Mutations at the interface of a minibinder with an HK97 gp10 family phage protein

The site on this HK97 gp10 family phage protein, from Nocardioidaceae, posed a mixed chemical problem. It combined nonpolar helical surfaces, strands offering backbone hydrogen bonds, and charged side chains that are costly to bury without a partner. The starting binder was a 92-residue minibinder that met it mainly through four strands. All structures and binding effects described here were computed, not measured.

Target sequence: MRIRVIHSIDELVRDLNRIPVLASRDARDAVRHGAMTGNLIAKEHARGKSGRHGKHYPRSFTWDRPAQSLFGGAGWSADYGPLPGRRQGGMSFEEGSRNQPAHGDLEASRTPAIGVVAQDVRRAMDDWFWPGRG

Starting binder sequence: GDDDDDDAGYPITLLEPPPRPVRVNGRTALVQIIIWIILNPRTGRILVFFTTYVLGDYDDDSDDDRDELDEAIERIRRESRREAREYIRRQR

Structure prediction before any mutation:
């Protein structure tokens, strides 16, 4: 057996392009689901932490549509959390300051958001190699 | 190891399905996909990458070296982890 490592499709495996297309679509959907879930958890956490000085901060939380990323190959990314264009969205409650203890809202959302993405991807992987009507 | 970033900064999750033979144009290619999941809890950015590796053009008459396959897989795993660490280094 000869081992050749490639990061994308080449002439030997050109007909495998279906797998990257399916994986990219499922990755996009998983990133979307993870961003939505992470944002919801972080927003609720922020509601529990925000007092008078941060009363608008939880309403600044939003999530973005996935964008395609070229880092190291085909991929997807999405941001969630406080949006700087919204009231108090540019404030640094996550890490805290001299006048505010750290909220840790994004940190609290980390494990559940990763879990959602990983579960979605694991669920999709069989279709990549044995594609049905996916 | 002594300069590894196994416990560095942001969490990196790798999903590594086992390599699978895939039939292409009458030939069999051994294919592996590695998926990286990176979440930056300071900014709320989720990134998912995947990379497809062709580990060899499978030939029944010459496929007899399991140790070389295992070494190639471990090399790819190390390279993938290094790439993820470099992504984290470039993020703020």
């Amino acid at each position: 057996m000869r081992i050749r490592v490639i990061h994308s499709i080449d002439e030997l495996v050109r007909d495998l392009n279906r797998i990257p297309v399916l994986a990219s679509r499922d990755a996009r959907d998983a990133v979307r689901h993870g961003a939505m879930t992470g944002n919801l958890i972080a927003k609720e956490h922020a509601r529990g932490k925000s007092g008078r000085h941060g009363k608008h901060y939880p309403r600044s939380f939003t999530w973005d549509r996935p964008a395609q990323s070229l880092f190291g190959g085909a991929g997807w990314s999405a941001d969630y959390g406080p949006l700087p264009g919204r009231r108090q969205g540019g404030m640094s409650f996550e890490e805290g300051s001299r006048n505010q203890p750290a909220h840790g809202d994004l940190e609290a959302s980390r494990t559940p958001a990763i879990g959602v993405v990983a579960q979605d991807v694991r669920r999709a992987m069989d279709d990549w190699f044995w594609p049905g009507r996916g | 190891g002594d300069d590894d970033d196994d416990d560095a900064g942001y969490p990196i999750t790798l999903l590594e399905p086992p390599p699978r033979p895939v039939r292409v144009n009458g030939r069999t290619a051994l294919v592996q996909i590695i998926i990286w999941i990176i979440l930056n809890p300071r900014t709320g950015r989720i990134l998912v990458f995947f990379t497809t590796y062709v580990l060899g053009d499978y030939d029944d008459d010459s496929d007899d070296d399991r140790d070389e396959l295992d070494e190639a897989i471990e090399r790819i795993r190390r390279e993938s982890r290094r790439e993820a660490r470099e992504y984290i280094r470039r993020q703020r």

Each mutant of the binder was made from the current lead, the best design up to that point, and compared with it.

(1) Arg20Ile + Leu39Met + Pro41Ile was predicted to bind worse than the starting design. Binder Arg20, in strand 2, had rested on target Phe129, while Leu39 in strand 3 and Pro41 in the following loop together covered target Tyr80, Glu107, Arg110 and Ile114. The mutant could not be placed reliably on the target, so its contacts offered no explanation. The starting design remained the lead.

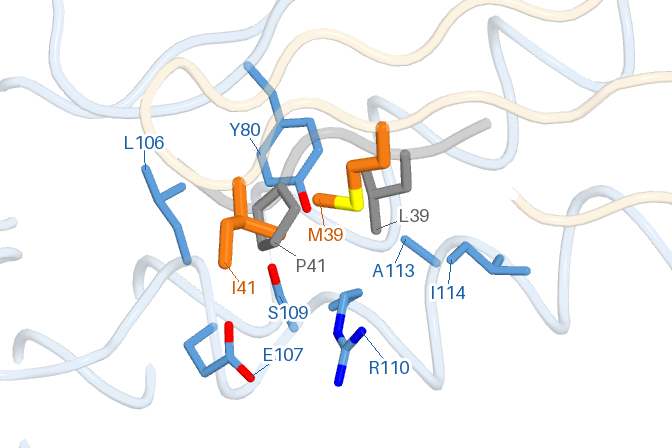
Leu39Met and Pro41Ile near target Tyr80, Glu107, Arg110 and Ile114, with old side chains gray, new ones orange and target residues blue. Dashes in these pictures mark polar contacts in a single prediction; a bond that most other predictions lack is treated as absent in the text.

(2) Arg20Tyr + Ile35Met + Arg42Phe left the binder's predicted hold on the target far looser. In the lead, Arg20 touched target Phe129, Ile35 in strand 3 lay against target Val121 and Trp128, and loop residue Arg42 formed a salt bridge with target Glu95. Phenylalanine cannot make that bridge, but without a dependable model of the complex no single mutation could be blamed. None was kept.

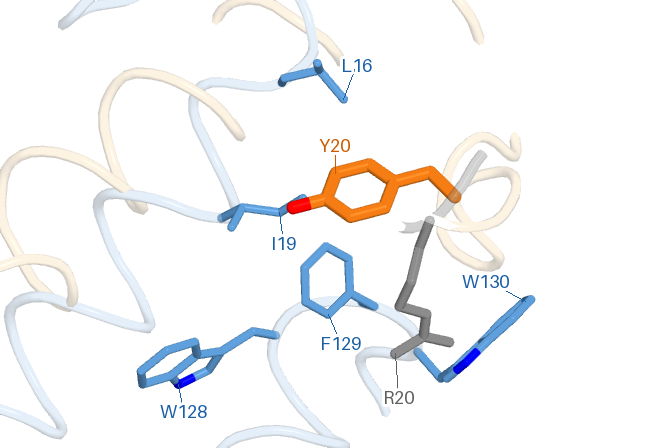
Arg20Tyr, laid onto the earlier design's pose, near target Leu16, Trp128 and Phe129.

(3) The computed verdict on Pro41Ser + Leu47Phe + Tyr87Met was greatly worsened binding. Binder Pro41 had contacted target Glu107 and Arg110, Leu47 in strand 4 had met target Ser77, and Tyr87 in helix 2 had leaned on target Phe71. The bound arrangement was again too uncertain to show which change mattered, and the lead stood.

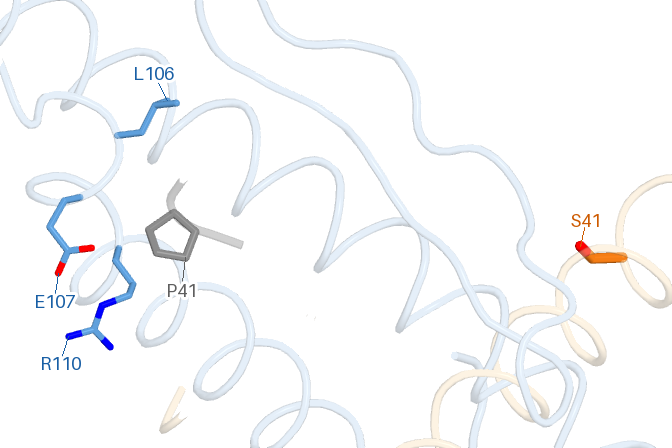
Pro41Ser, laid onto the earlier design's pose, beside target Leu106, Glu107 and Arg110.

(4) When the binder took on Ile33Leu + Ile37Leu + Val54Asp, its predicted engagement was roughly preserved. The binder shifted: in strand 3, residue 33 exchanged target Trp128 for Met125, and residue 37 moved from target Val117 and Ala118 to Arg110 and Ile114. In strand 4, the charged Asp54 gave up valine's nonpolar contacts with target Leu12 and Val13 and only grazed target Arg4 and Ile6. Polar links to target Asp15 and Glu95 also vanished. The new packing may have offset these losses, but the mutant was not adopted.

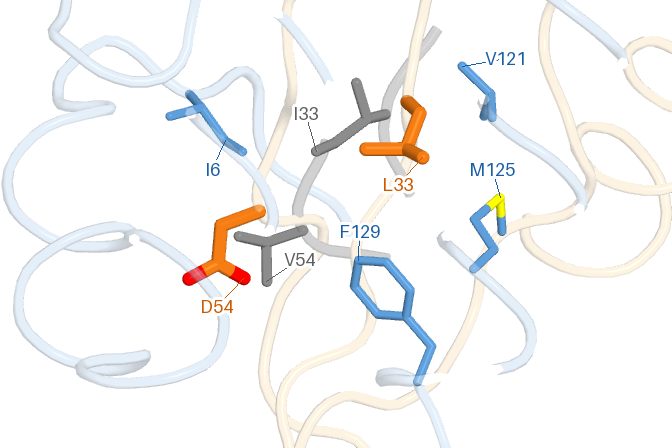
Val54Asp and Ile33Leu, with the old binder laid onto the new pose, near target Ile6, Met125 and Phe129.

(5) As a variant of the current lead, Ile35Val + Leu39Gln + Leu47Thr was a stronger predicted binder. Binder Gln39 hydrogen-bonded to target Tyr80, which leucine had merely touched, and stayed against target Arg110 and Ile114. Thr47 likewise turned a simple contact with target Ser77 into a hydrogen bond. As the binder shifted, the smaller Val35 kept target Val121 and traded Trp128 for Met125. Giving the target's hydroxyl-bearing residues polar partners plausibly helped, although no mutation was isolated. All three were carried forward.

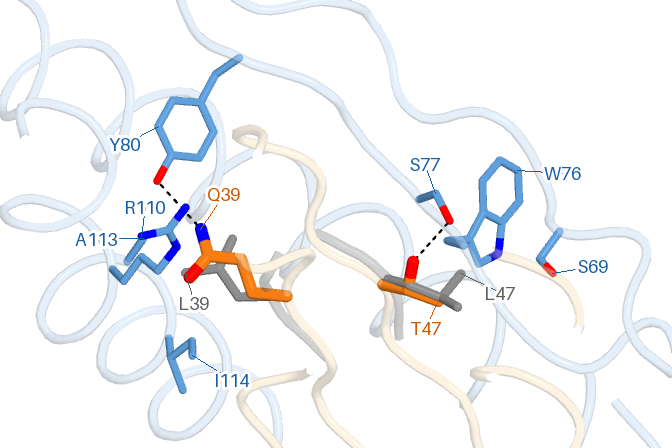
Leu39Gln and Leu47Thr with target Ser77, Tyr80, Arg110 and Ile114.

(6) Against the current lead, Asn25Gly + Glu83Ala gave worse computed binding. The binder's loop residue Asn25 had hydrogen-bonded to target Asp15, and Glu83 in helix 2 had formed a salt bridge with target Arg4. Neither small replacement kept a lasting contact, and the backbone pairing of binder Thr52 with target Arg4 disappeared too. The loss of these polar links probably accounted for the decline, and the mutant was dropped.

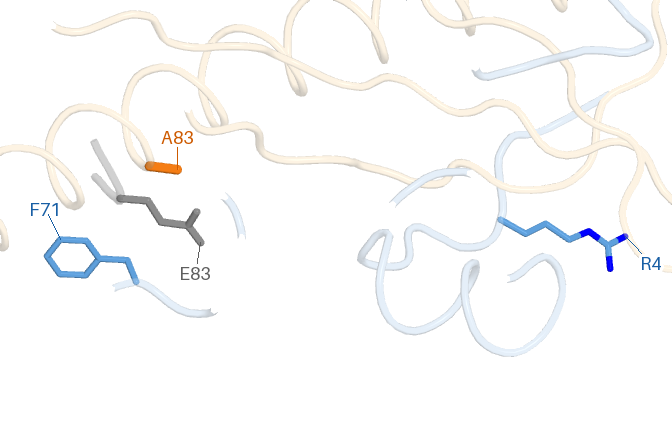
Glu83Ala near target Arg4 and Phe71.

(7) Thr13Ile + Gly44Gln made the modelled hold on the target tighter. In binder strand 1, threonine had only brushed target Ile114, whereas isoleucine settled against both Ile114 and Ala118, a nonpolar patch suited to it. In strand 4, Gln44 gave up glycine's backbone hydrogen bond to target Tyr80, but lay along target Tyr80 and Leu106 and hydrogen-bonded to Arg110. Either mutation or both could have supplied the gain, and both entered the lead.

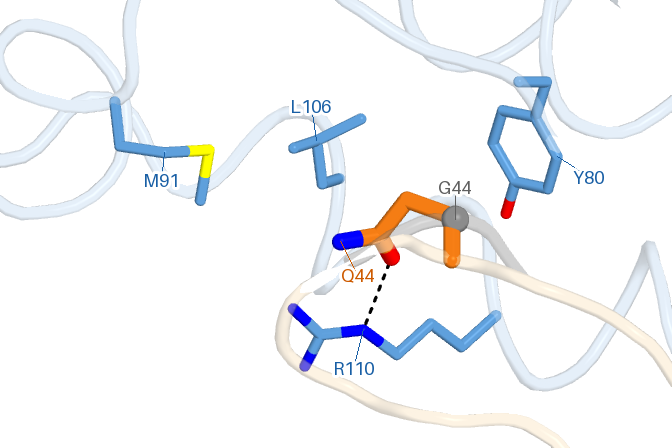
Gly44Gln among target Tyr80, Met91, Leu106 and Arg110.

(8) For Val24Leu + Ile33Val + Gln44Glu, the predicted verdict was worsened binding. Leu24, in binder strand 2, reached target Leu12 but let go of Leu16, and the shorter Val33 lost target Ile19. Glu44 converted the hydrogen bond with target Arg110 into a salt bridge, while nearby binder Ile46 lost target Ile114. The bridge may not have repaid the lost packing and the cost of partly burying a charge. The lead was unchanged.

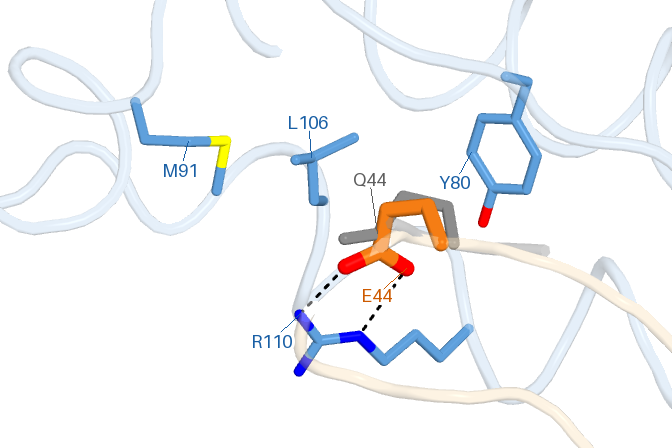
Gln44Glu with target Tyr80, Leu106 and Arg110.

(9) Once the binder carried Ile33Met + Val35Ile + Ile37Trp, its expected engagement was impaired. Strand 3 slid along the target helix. Residue 33 left target Ile19, Trp128 and Phe129 for Val121 and Met125, and residue 35 moved to target Val117 and Ala118, previously covered by binder Ile37. Trp37 reached target Leu106 and Arg110 and hydrogen-bonded to Tyr80. The bulky indole may not have fitted the old site, though it was not tested alone. These mutations were discarded.

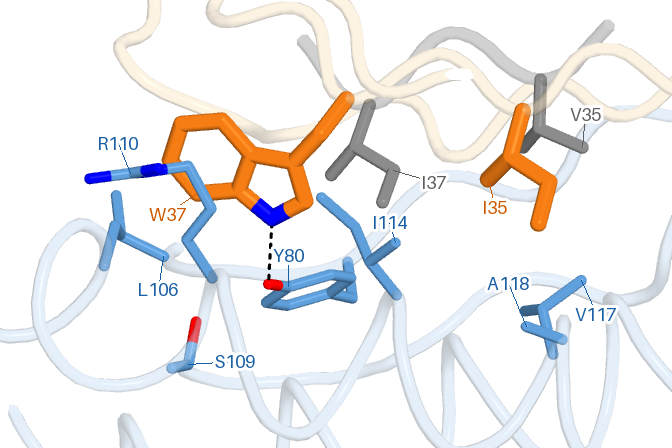
Ile37Trp and Val35Ile, with the old binder laid onto the new pose, near target Tyr80, Arg110, Val117 and Ala118.

(10) Relative to the current lead, Val22Tyr + Val35Met + Ile46Tyr was a far weaker predicted binder, and it sat differently on the target. In strand 4, Ile46 had nestled among target Gly34, Tyr80, Ala113 and Ile114 while pairing with the backbone of target Ala78; Tyr46 paired with target Tyr80 instead. Tyr22, in strand 2, lost target Leu16, and Met35 lost target Met125 and Trp128. Enlarging three closely fitted side chains probably forced the rearrangement, and the lead was retained.

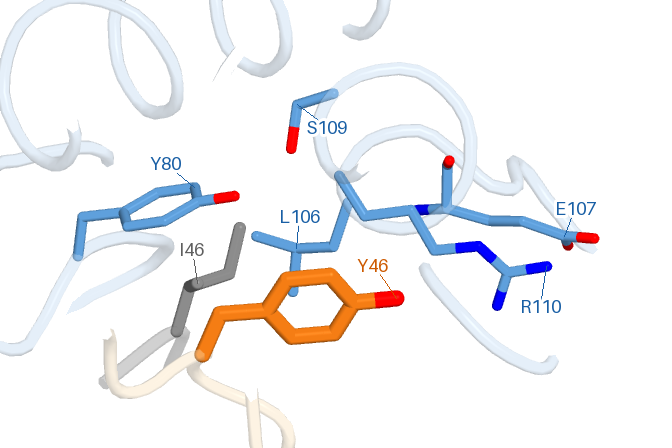
Ile46Tyr, with the old binder laid onto the new pose, beside target Tyr80, Leu106, Glu107 and Arg110.

(11) Arg45Tyr + Glu83Asp was computed to bind far worse than the current lead. Binder Arg45, in strand 4, had formed a salt bridge with target Asp79, and Glu83 had paired with target Arg2 and Arg4. Tyrosine lacks the charge and aspartate has less reach, so both links may have suffered, but no trustworthy complex emerged to confirm this. Neither mutation was kept.

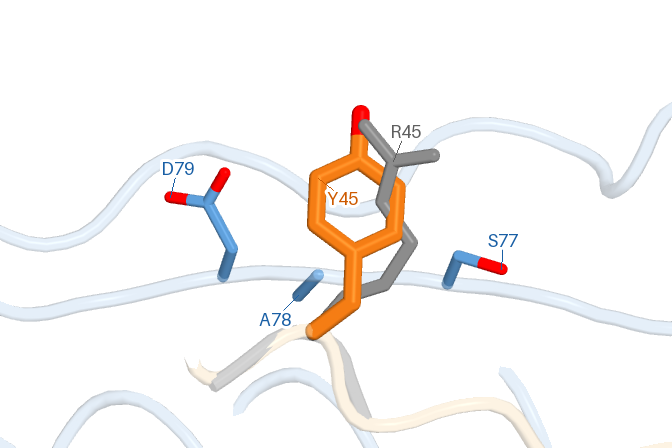
Arg45Tyr alongside target Ser77, Ala78 and Asp79.

(12) Ile33Ala + Val54Thr + Glu79Ile left the predicted hold looser. Binder Ala33 kept target Trp128 but no longer reached Ile19 or Phe129. Thr54 still touched target Leu16 but lost the backbone hydrogen bonds to target Arg4 and Ile6, and Ile79, in helix 2, forfeited a salt bridge with target Arg4. Thinner nonpolar packing and a frayed pairing with the target's N-terminal strand were both plausible causes. The mutant was set aside.

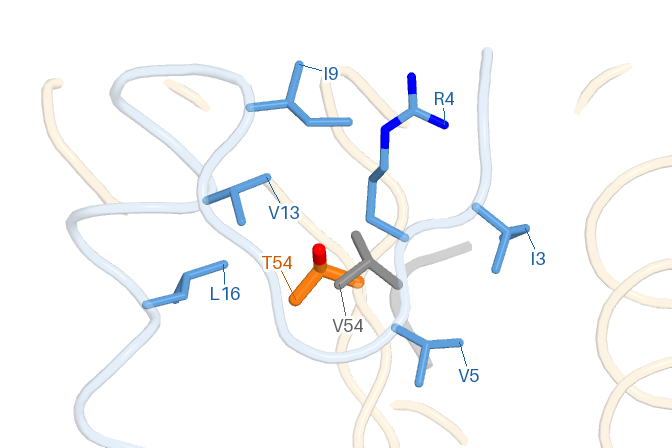
Val54Thr near target Arg4, Val5, Ile9 and Leu16.

(13) The modelled verdict on Asp7Leu + Val24Ile + Ile33Val was improved binding. Binder Ile24 kept target Asp15 and Leu16 and added Leu12 and Pro131, whereas leucine in mutant 8 had surrendered Leu16. Val33 again lost target Ile19 while holding Trp128 and Phe129. Position 7, in binder helix 1, made no persistent contact before or after. The wider reach of a still β-branched residue 24 was the likeliest explanation, though unproven. All three mutations joined the lead.

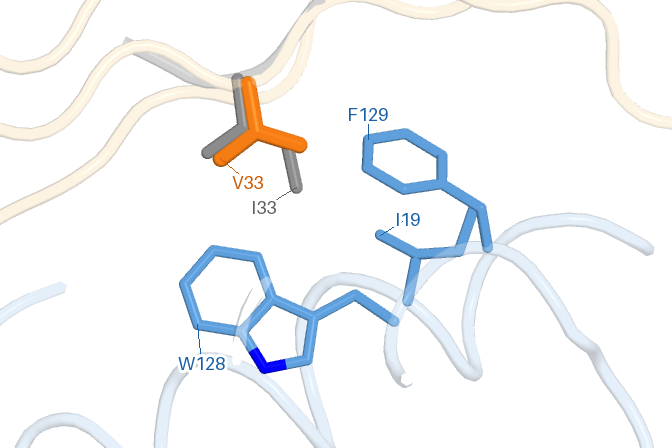
Ile33Val with target Ile19, Trp128 and Phe129.

(14) With Leu15Ile + Gln39Phe + Tyr53His in the binder, predicted engagement was essentially preserved. Ile15, in strand 1, added target Met125 to its contacts with Val121 and Arg122. Phe39 replaced the hydrogen bond to target Tyr80 with packing, and His53, in strand 4, left target Arg4 and scarcely reached Ile6. Hydrogen bonds to target Arg110 were lost, but binder Gln44 gained a backbone bond to target Tyr80. Gains and losses apparently cancelled, and the lead stayed as it was.

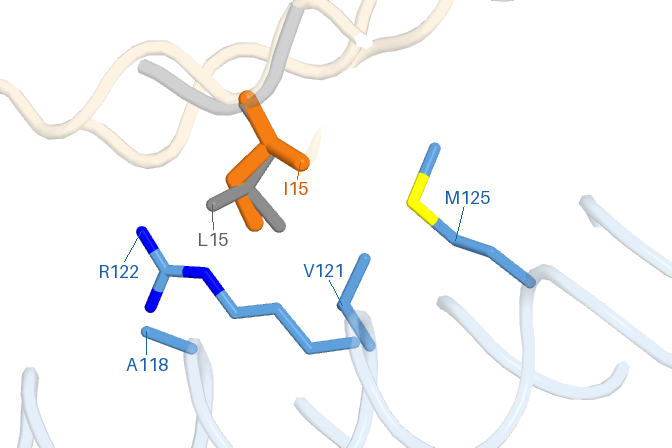
Leu15Ile against target Val121, Arg122 and Met125.

(15) As a variant of the current lead, Val22Ile + Gln44Ile + Tyr53Phe was expected to be a much weaker binder. Ile22 retained target Phe129 but lost Leu16 and Pro131, and Phe53 came away from target Arg4. Ile44 paired with the backbone of target Tyr80 but lacked glutamine's hydrogen bond to Arg110. The binder also shifted, pulling its Leu15 off target Val121 and Arg122, so the cost seemed to be spread across the interface. The mutant was rejected.

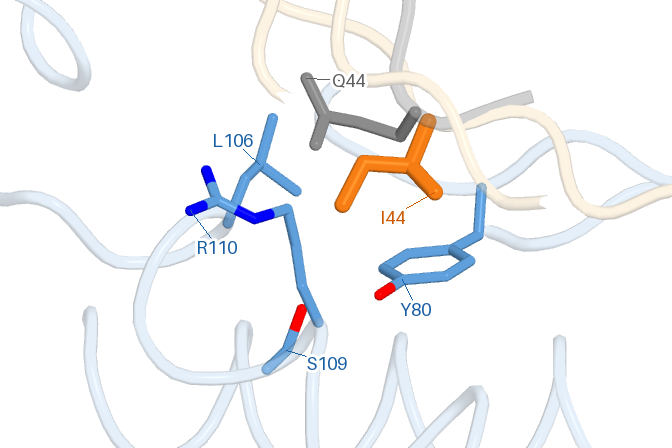
Gln44Ile near target Tyr80, Leu106 and Arg110.

(16) Ile12Gly + Val54Leu was about equivalent to the current lead in predicted binding. Position 12, in binder strand 1, only skimmed target Ile114 with or without a side chain. Leu54 exchanged target Ile9 for Val5 and Leu16 while keeping the backbone hydrogen bonds to target Arg4 and Ile6, which suggested an even trade of nonpolar contacts. The mutations were not carried forward.

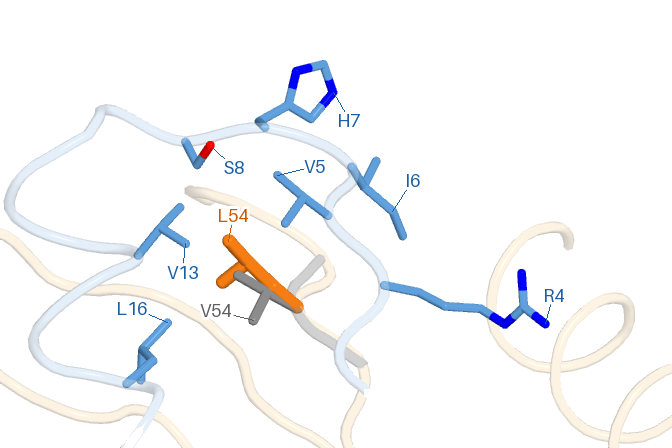
Val54Leu with target Arg4, Val5, Ile6 and Leu16.

The best design overall was mutant 13, which was predicted to bind far better than the start, with a confidently modelled interface. It had accumulated Asp7Leu + Thr13Ile + Val24Ile + Ile33Val + Ile35Val + Leu39Gln + Gly44Gln + Leu47Thr.

Final binder sequence: GDDDDDLAGYPIILLEPPPRPVRINGRTALVQVIVWIIQNPRTQRITVFFTTYVLGDYDDDSDDDRDELDEAIERIRRESRREAREYIRRQR

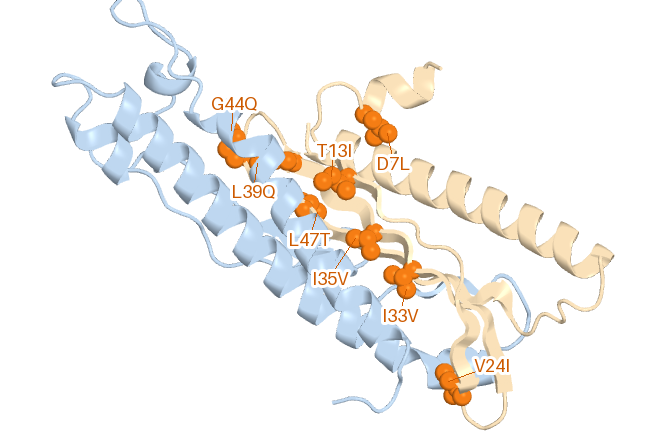
The whole final complex, with the target pale blue, the binder pale orange and the side chains that differ from the start as orange spheres.

On the target's nonpolar helical surfaces, the predictions favored medium-sized, mostly β-branched aliphatic side chains. Binder Ile13, Leu15, Val33, Val35 and Ile37 covered the target from Ile114 to Phe129, and binder Val22 and Ile24 covered the patch around target Leu16. Binder strand 4 anchored the complex through its backbone, with Ile46, Val48 and Phe50 pairing with target Ala78, Trp76 and Ala74, and binder Thr52 and Val54 with the target's N-terminal strand.

Around this core, the predictions favored matched polar partners: binder Asn25 for target Asp15, Thr47 for target Ser77, a neutral Gln44 for target Arg110, Arg45 for target Asp79, and glutamates at 79 and 83 for the target's Arg2 and Arg4 patch. Binder Gln39 suited target Tyr80, although a mutant with phenylalanine there fared similarly, and positions 12 and 54 also allowed some variation. Because mutations always came in groups, the cautions remain inferences. The predictions argued against aromatic bulk at binder positions 22, 37 and 46, methionine at 35, alanine at 33, glutamate or isoleucine at 44, and removing or shortening the side chains that form salt bridges.